A Minibinder Against Rhizopus Replication Factor A Protein 3

We began with a helical minibinder of 88 residues, which sat with its second and third helices against replication factor A protein 3 from Rhizopus. Every structure and binding effect described here was computed, and none was measured.

The target: MTDIPSGKLVLLRDLHKCRKGDTVRITGIWEVQEGFTGILSYEGIEVEVRMDYQADISLNGHLVQCIGEILEEPTFGILRINGRILRNVDMLDMELYEKVTDLVNKTLNQ

The starting design: MSRRELIKKLLKSYSLIVKLLAKIFVLVVKNSGHKSEKDIFESFVNIVKVVFDFDEDSEEEIKELYKYFKENTSDDELFEAYLEYFKD

Backbone model:
């Protein structure tokens, strides 16, 4: 337990603060789309995620954490992520998770 | 040694990750309201596993760390010492 996790832990509402090429860990409700693509959404904010493989269909409609790379600068349009990993995180209390995420980012960015 | 002094010594002596875990522990306890001890414990384990991408092999270490924090702190004394130590 000596390493900080891969990718920056980021809430969807804060993703606009990231830059193209940043690796992020984001969390939201996963909705499967066509062409290895899905939508990750939480509290009205949506992010398009493109995988390079077919995501597990059982994730559809569940709370999912995505690790991936930001493809476009947030200031120029809809955020798109090149996703690497998806996993079910239905066990999370999202209200608590948001508070913990803010704490981690404050501690690491000081 | 008081629990406040123990917390300060622990935080000075451990890695950044252990400092984060102690902060997360306090946050989980403070935001659990009147939840049972089991529910608080499960909240801590679940949050830490997701935030730090820990697998099943790490779960027992996380449980041991929870026990350590719980045995060496009270809710109020730990929280006040935490706030004082990490104040800007």
């Amino acid at each position: 337990m000596t390493d900080i996790p891969s990718g920056k832990l980021v809430l969807l509402r804060d993703l606009h603060k990231c830059r193209k090429g940043d690796t992020v860990r984001i969390t939201g409700i996963w909705e499967v789309q066509e062409g290895f693509t899905g939508i990750l959404s939480y509290e009205g904010i949506e992010v398009e995620v493109r995988m390079d493989y077919q995501a597990d269909i059982s994730l559809n409609g569940h709370l999912v954490q995505c690790i991936g790379e930001i493809l476009e600068e947030p200031t120029f349009g809809i955020l798109r992520i090149n996703g690497r990993i998806l996993r079910n995180v239905d066990m999370l209390d999202m209200e608590l998770y948001e508070k913990v995420t803010d704490l981690v980012n404050k501690t690491l960015n000081q | 040694m008081s629990r406040r002094e123990l917390i300060k010594k622990l935080l000075k002596s451990y890695s950044l990750i252990v400092k984060l875990l102690a902060k997360i522990f306090v946050l989980v306890v403070k935001n659990s309201g009147h939840k049972s001890e089991k529910d608080i414990f499960e909240s801590f384990v679940n949050i830490v596993k997701v935030v730090f991408d820990f697998d099943e092999d790490s779960e027992e270490e996380i449980k041991e760390l929870y026990k350590y924090f719980k045995e060496n702190t009270s809710d109020d004394e730990l929280f006040e010492a935490y706030l004082e130590y990490f104040k800007d």

Helix 2 laid Leu20, Ile24, Leu27 and Val28 along a largely hydrophobic stretch of the target, from Leu96 to Leu108. Helix 3 added Ile47, Val50 and Val51 beside it, and two loop residues made salt bridges, Lys35 with target Asp93 and Asp53 with target Arg87. Each round changed the best design so far, which I'll call the template. Residues are the binder's unless I assign them to the target.

Round 1. With p.Leu20Tyr + p.Ile47Val introduced, predicted affinity held about steady. On helix 2, Tyr20 kept target Thr107 and Leu108 but lost Val104. On helix 3, the smaller Val47 traded target Leu96 for Leu92. The two changes may each have been neutral or may have cancelled, and we kept the starting template.

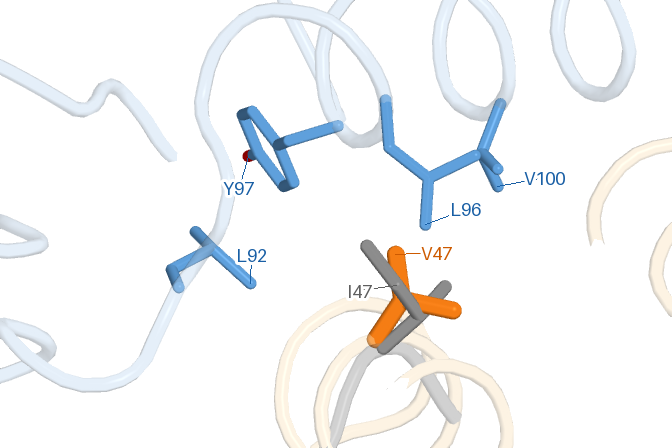
Here is p.Ile47Val, with the old side chain gray, the new one orange, and target Leu92, Leu96, Tyr97 and Val100 blue. The close-ups each come from a single predicted structure, whose polar contacts are dashed; the text follows the consensus of the predictions, so the two can differ.

Round 2. The changes were p.Lys35Tyr + p.Val50Arg + p.Glu61Tyr, and the modelled hold was far looser. No reliable pose emerged. Val50 had rested on target Val89 and Leu92, plausibly a poor home for a charged arginine, and tyrosine could not reproduce Lys35's salt bridge. Glu61, on helix 4, had only grazed the target.

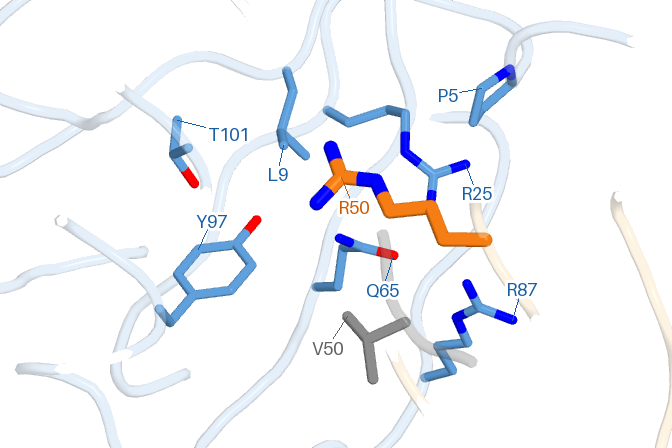
The p.Val50Arg change is overlaid on the template's pose, near target Arg25, Gln65, Arg87 and Tyr97.

Round 3. As a result of p.Asn31Ile + p.Lys35Asn + p.Ile62Trp, much predicted affinity was lost. Again the binder could not be placed with confidence. Isoleucine lacked the amide with which Asn31 could bond to target Lys99, and Asn35 had no charge to offer target Asp93. Bulky Trp62, at a position without a lasting target contact, might also have disturbed the fold.

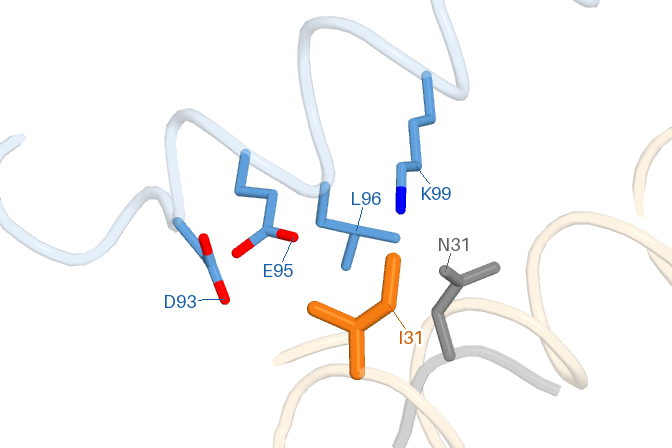
The p.Asn31Ile change appears with target Asp93, Glu95, Leu96 and Lys99.

Round 4. In the p.Lys23Val + p.Ile24Met + p.Val51Ile variant, the computed hold was far weaker. Val23 lost lysine's hydrogen bond to target Thr107, while Met24 still met target Val100. Ile51 reached further, to target Val100 and Val104, and bonded through its backbone to target Arg25, but Ile47 lost target Tyr97. Perhaps the larger side chain crowded its neighbour.

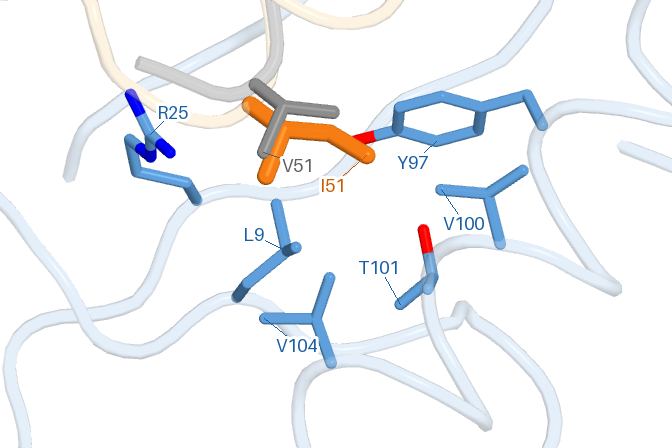
The p.Val51Ile change is shown among target Leu9, Arg25, Tyr97, Val100 and Val104.

Round 5. The predicted effect of p.Leu16Thr + p.Ile47Phe + p.Glu61Ile was weaker binding. Thr16 exchanged target Leu108 for Ile4, and Ile61 made no lasting contact. Phe47 added target Leu92, but Ile24 and Val28 lost their packing and Lys35 its salt bridge. The ring may have propped helix 2 away from the target.

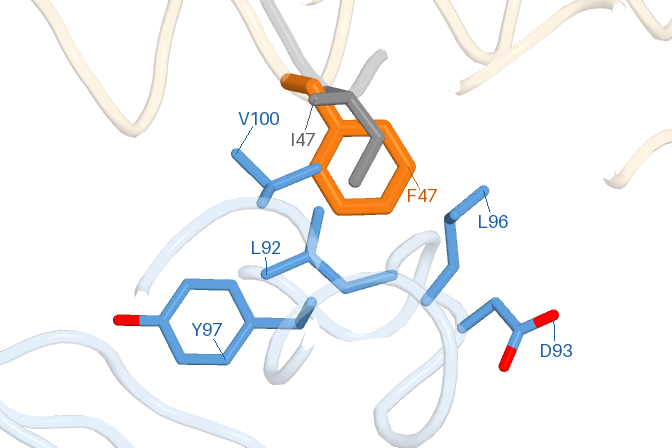
Target Leu92, Leu96, Tyr97 and Val100 are drawn around p.Ile47Phe.

Round 6. With p.Asp53Tyr + p.Tyr82Gln introduced, computed affinity stayed about level. Tyr53 gave up the salt bridge and instead lay against target Pro5, Ile67, Ile85 and Arg87, while position 82 on helix 5 remained out of steady contact. New packing may have paid for the lost charge pair. Neither change was carried forward.

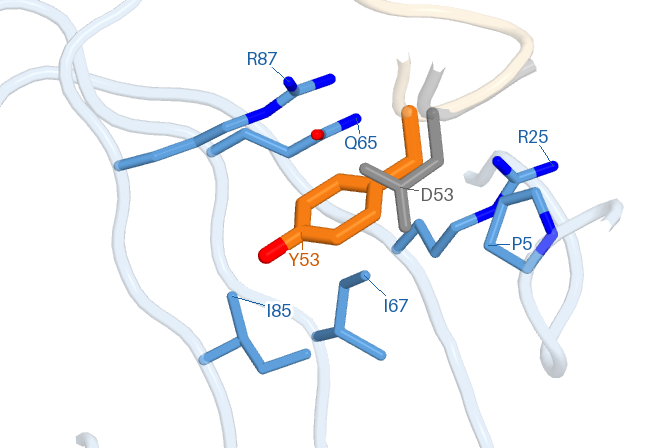
The p.Asp53Tyr change is shown beside target Pro5, Ile67, Ile85 and Arg87.

Round 7. We next had p.Leu16Thr + p.Lys23Leu + p.Ile24Lys, and a far looser predicted hold. With no trustworthy pose, we could reason only from the old contacts on helix 2. Lysine put a charge where Ile24 had covered target Val100, leucine could not hydrogen-bond to target Thr107, and threonine offered target Leu108 less hydrophobic surface.

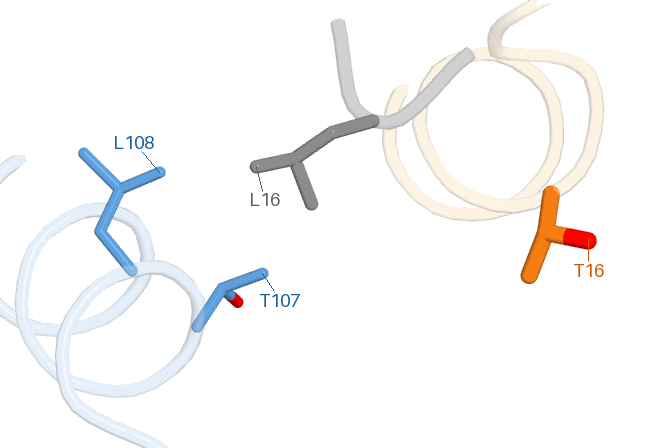
The p.Leu16Thr change is overlaid on the template's pose, with target Thr107 and Leu108.

Round 8. As a result of p.Ser43Ala + p.Ile47Val + p.Glu61Ala, predicted affinity was gained. Val47 kept target Leu96, Tyr97 and Val100 and added Leu92, and Asn31 picked up target Leu96, although Leu16, Ile17 and Phe52 lost contacts. Ala43 only brushed the target and Ala61 had no steady partner, so alanine's liking for helices may have helped. Valine had brought no net gain in round 1, and I can't credit it alone. This variant became the template.

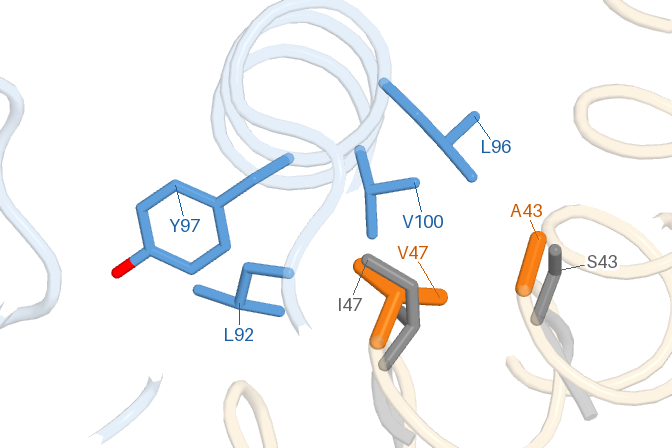
Both p.Ile47Val and p.Ser43Ala appear with target Leu92, Leu96, Tyr97 and Val100.

Round 9. In the p.Leu27His + p.Val47Ile + p.Phe52Ala variant, the modelled hold was much weaker. Leu27 had spanned target Lys99, Val100 and Leu103, and the more polar histidine kept only the last. Ile47 let go of target Leu92, Val51 lost a backbone hydrogen bond to target Arg25, and position 52 stayed marginal. Thinner hydrophobic cover was a plausible cause.

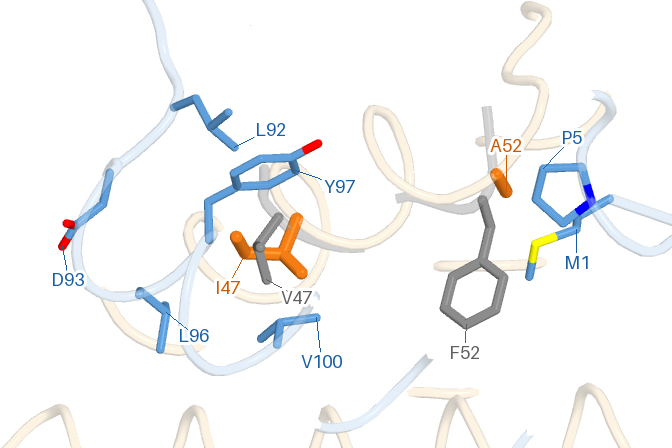
Both p.Val47Ile and p.Phe52Ala appear with target Pro5, Leu92, Leu96, Tyr97 and Val100.

Round 10. The expected effect of p.Leu27Phe + p.Val51Ala was far weaker binding. Ala51 kept its backbone bond but no longer reached target Leu9 or Tyr97, probably leaving a gap. Phe27 added target Leu96, while Asn31 lost both that contact and its hydrogen bond to target Lys99. Either change could have done the damage.

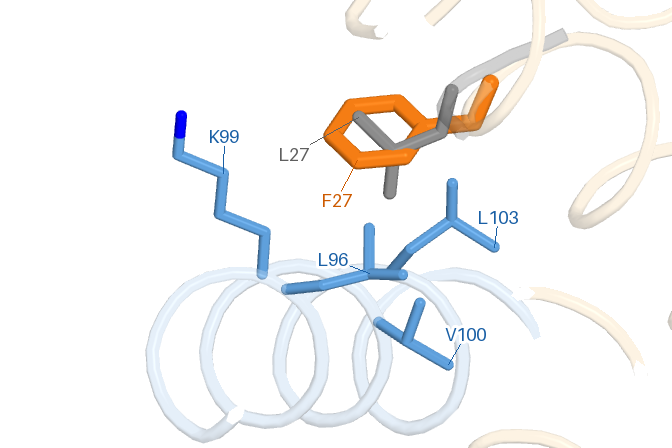
The p.Leu27Phe change faces target Leu96, Lys99, Val100 and Leu103.

Round 11. With p.Lys23Arg + p.Asn31His introduced, predicted affinity rose. His31 kept asparagine's hydrogen bond to target Lys99, added one to target Asp93, and rested against target Glu95 and Leu96. Its ring, able to both donate and accept hydrogen bonds, seemed suited to this patch of mixed charge. Arg23 stayed on target Leu103 but lost the bond to target Thr107. The contacts pointed toward histidine, though it was never tested alone, and both changes entered the template.

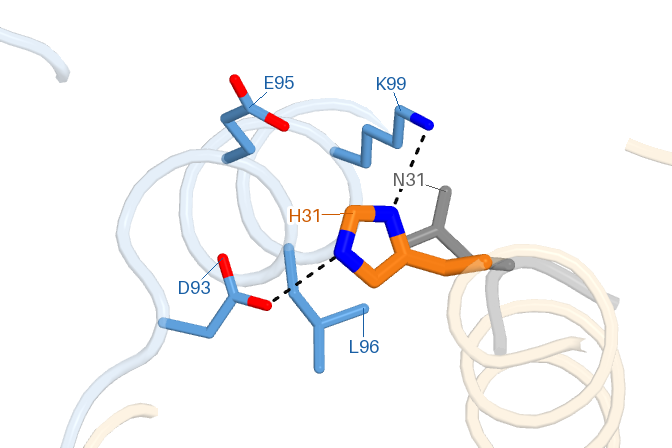
The p.Asn31His change appears with target Asp93, Glu95, Leu96 and Lys99.

Round 12. The changes were p.Tyr14Asp + p.Asp53Glu, and the computed hold was looser. Glutamate kept the charge but, one carbon longer, left target Pro5 and Arg87 for a hydrogen bond to target Ser6 and a salt bridge with target Arg25. That may have been a poorer trade, or Asp14, with no steady target contact, may have unsettled its own loop.

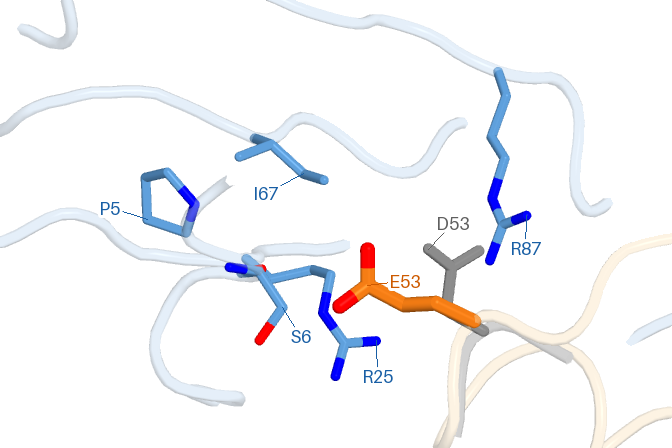
The p.Asp53Glu change is shown near target Pro5, Ser6, Arg25 and Arg87.

Round 13. As a result of p.Glu56Pro + p.Leu83Arg, modelled affinity was lost. Neither position had a steady target partner before or after, so contacts did not explain this. Proline in helix 4, or a charge replacing leucine in helix 5, might have strained the fold.

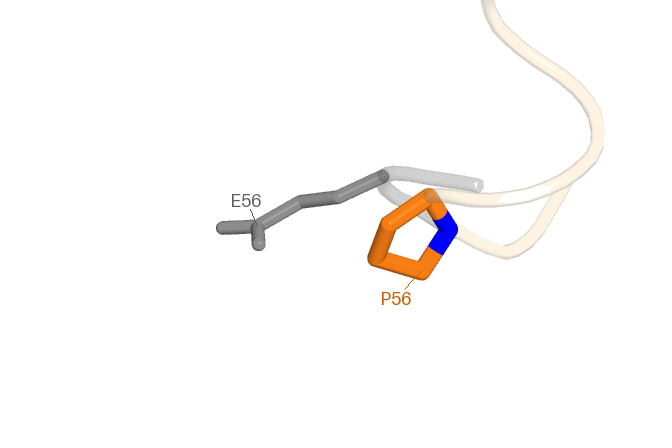
The p.Glu56Pro change is shown with no target residue near enough to draw.

Round 14. In the p.Leu27Lys + p.Asn46Asp + p.Asp88Asn variant, the predicted hold was far weaker. Lys27 merely skimmed target Leu96 and Leu103, whereas Asp46 kept target Met91 and position 88 remained peripheral. Suspicion fell on the lysine, which gave up leucine's packing and brought a like charge toward target Lys99.

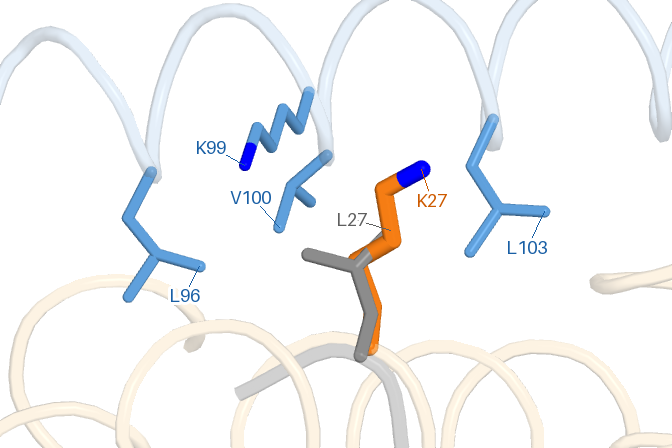
Target Leu96, Lys99, Val100 and Leu103 are drawn with p.Leu27Lys.

Round 15. The computed effect of p.Leu27Tyr + p.Phe52Met was weaker binding. Tyr27 swapped target Val100 for Leu96, and His31 lost target Asp93, Glu95 and Leu96. Arg23 gained a bond to target Thr107 but came near the like charge of target Lys106, and Met52 hardly engaged. As in round 10, a ring at 27 may have displaced residue 31, one helical turn away.

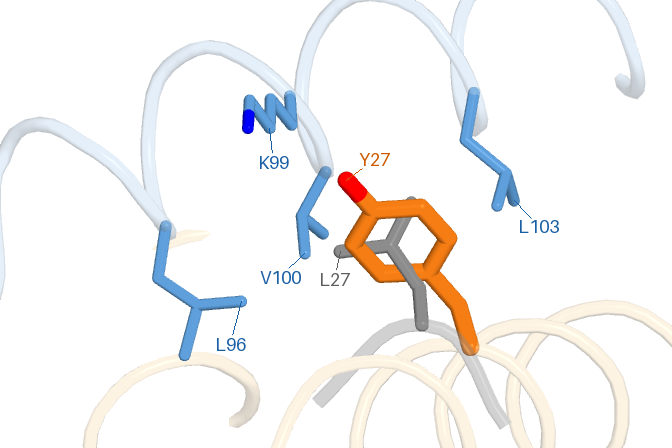
The p.Leu27Tyr change faces target Leu96, Lys99, Val100 and Leu103.

Round 16. With p.Leu20His + p.Arg23Pro + p.Phe52Tyr introduced, predicted affinity fell sharply. His20 lost target Val104 and Thr107, Pro23 only grazed target Leu103, and Leu27 lost that residue. Proline probably distorted helix 2, while histidine removed a hydrophobic anchor. New contacts from Tyr52, Tyr85 and Phe86 did not compensate.

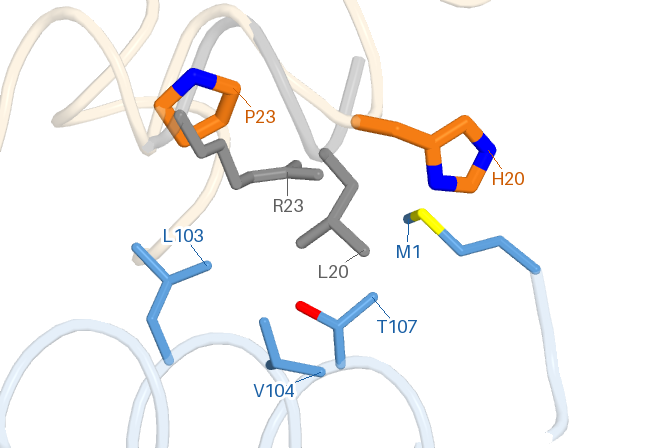
Both p.Leu20His and p.Arg23Pro appear with target Met1, Leu103, Val104 and Thr107.

The best design was therefore the template from round 11, carrying p.Lys23Arg + p.Asn31His + p.Ser43Ala + p.Ile47Val + p.Glu61Ala. It was predicted to bind better than the start, through a confidently modelled interface.

Its sequence: MSRRELIKKLLKSYSLIVKLLARIFVLVVKHSGHKSEKDIFEAFVNVVKVVFDFDEDSEEAIKELYKYFKENTSDDELFEAYLEYFKD

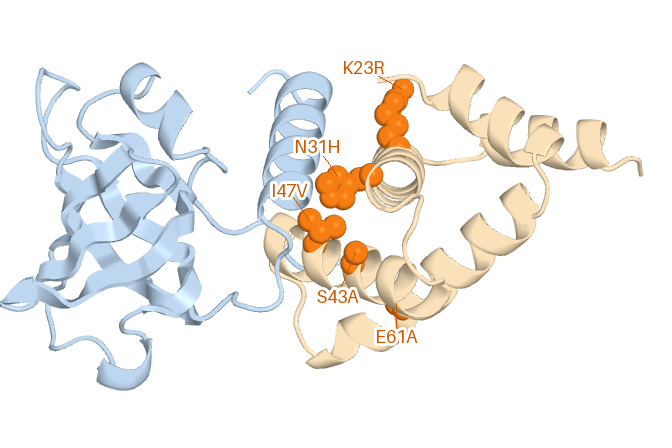
The whole final complex has the target pale blue, the binder pale orange, and side chains that differ from the start as orange spheres.

So what did this target want? The predictions favored medium-sized aliphatic side chains over its hydrophobic face: Leu20, Ile24, Leu27 and Val28 on helix 2, and compact valines at 47, 50 and 51 on helix 3, the last two also bonding through their backbones to target Arg25. Around that core, they favored His31 bridging target Asp93 and Lys99, together with Arg23 on target Leu103, and alanines at 43 and 61 in company with Val47. Asp53 paired with target Arg87, although a variant with tyrosine there did about as well.

Because changes always came in groups, what to avoid remained an inference. The predictions went against charged or polar replacements in the core, proline in helices, phenylalanine at 47, and either enlarging or shrinking Val51. Most consistently, they favored leaving Leu27 alone, since every variant that replaced it fared worse.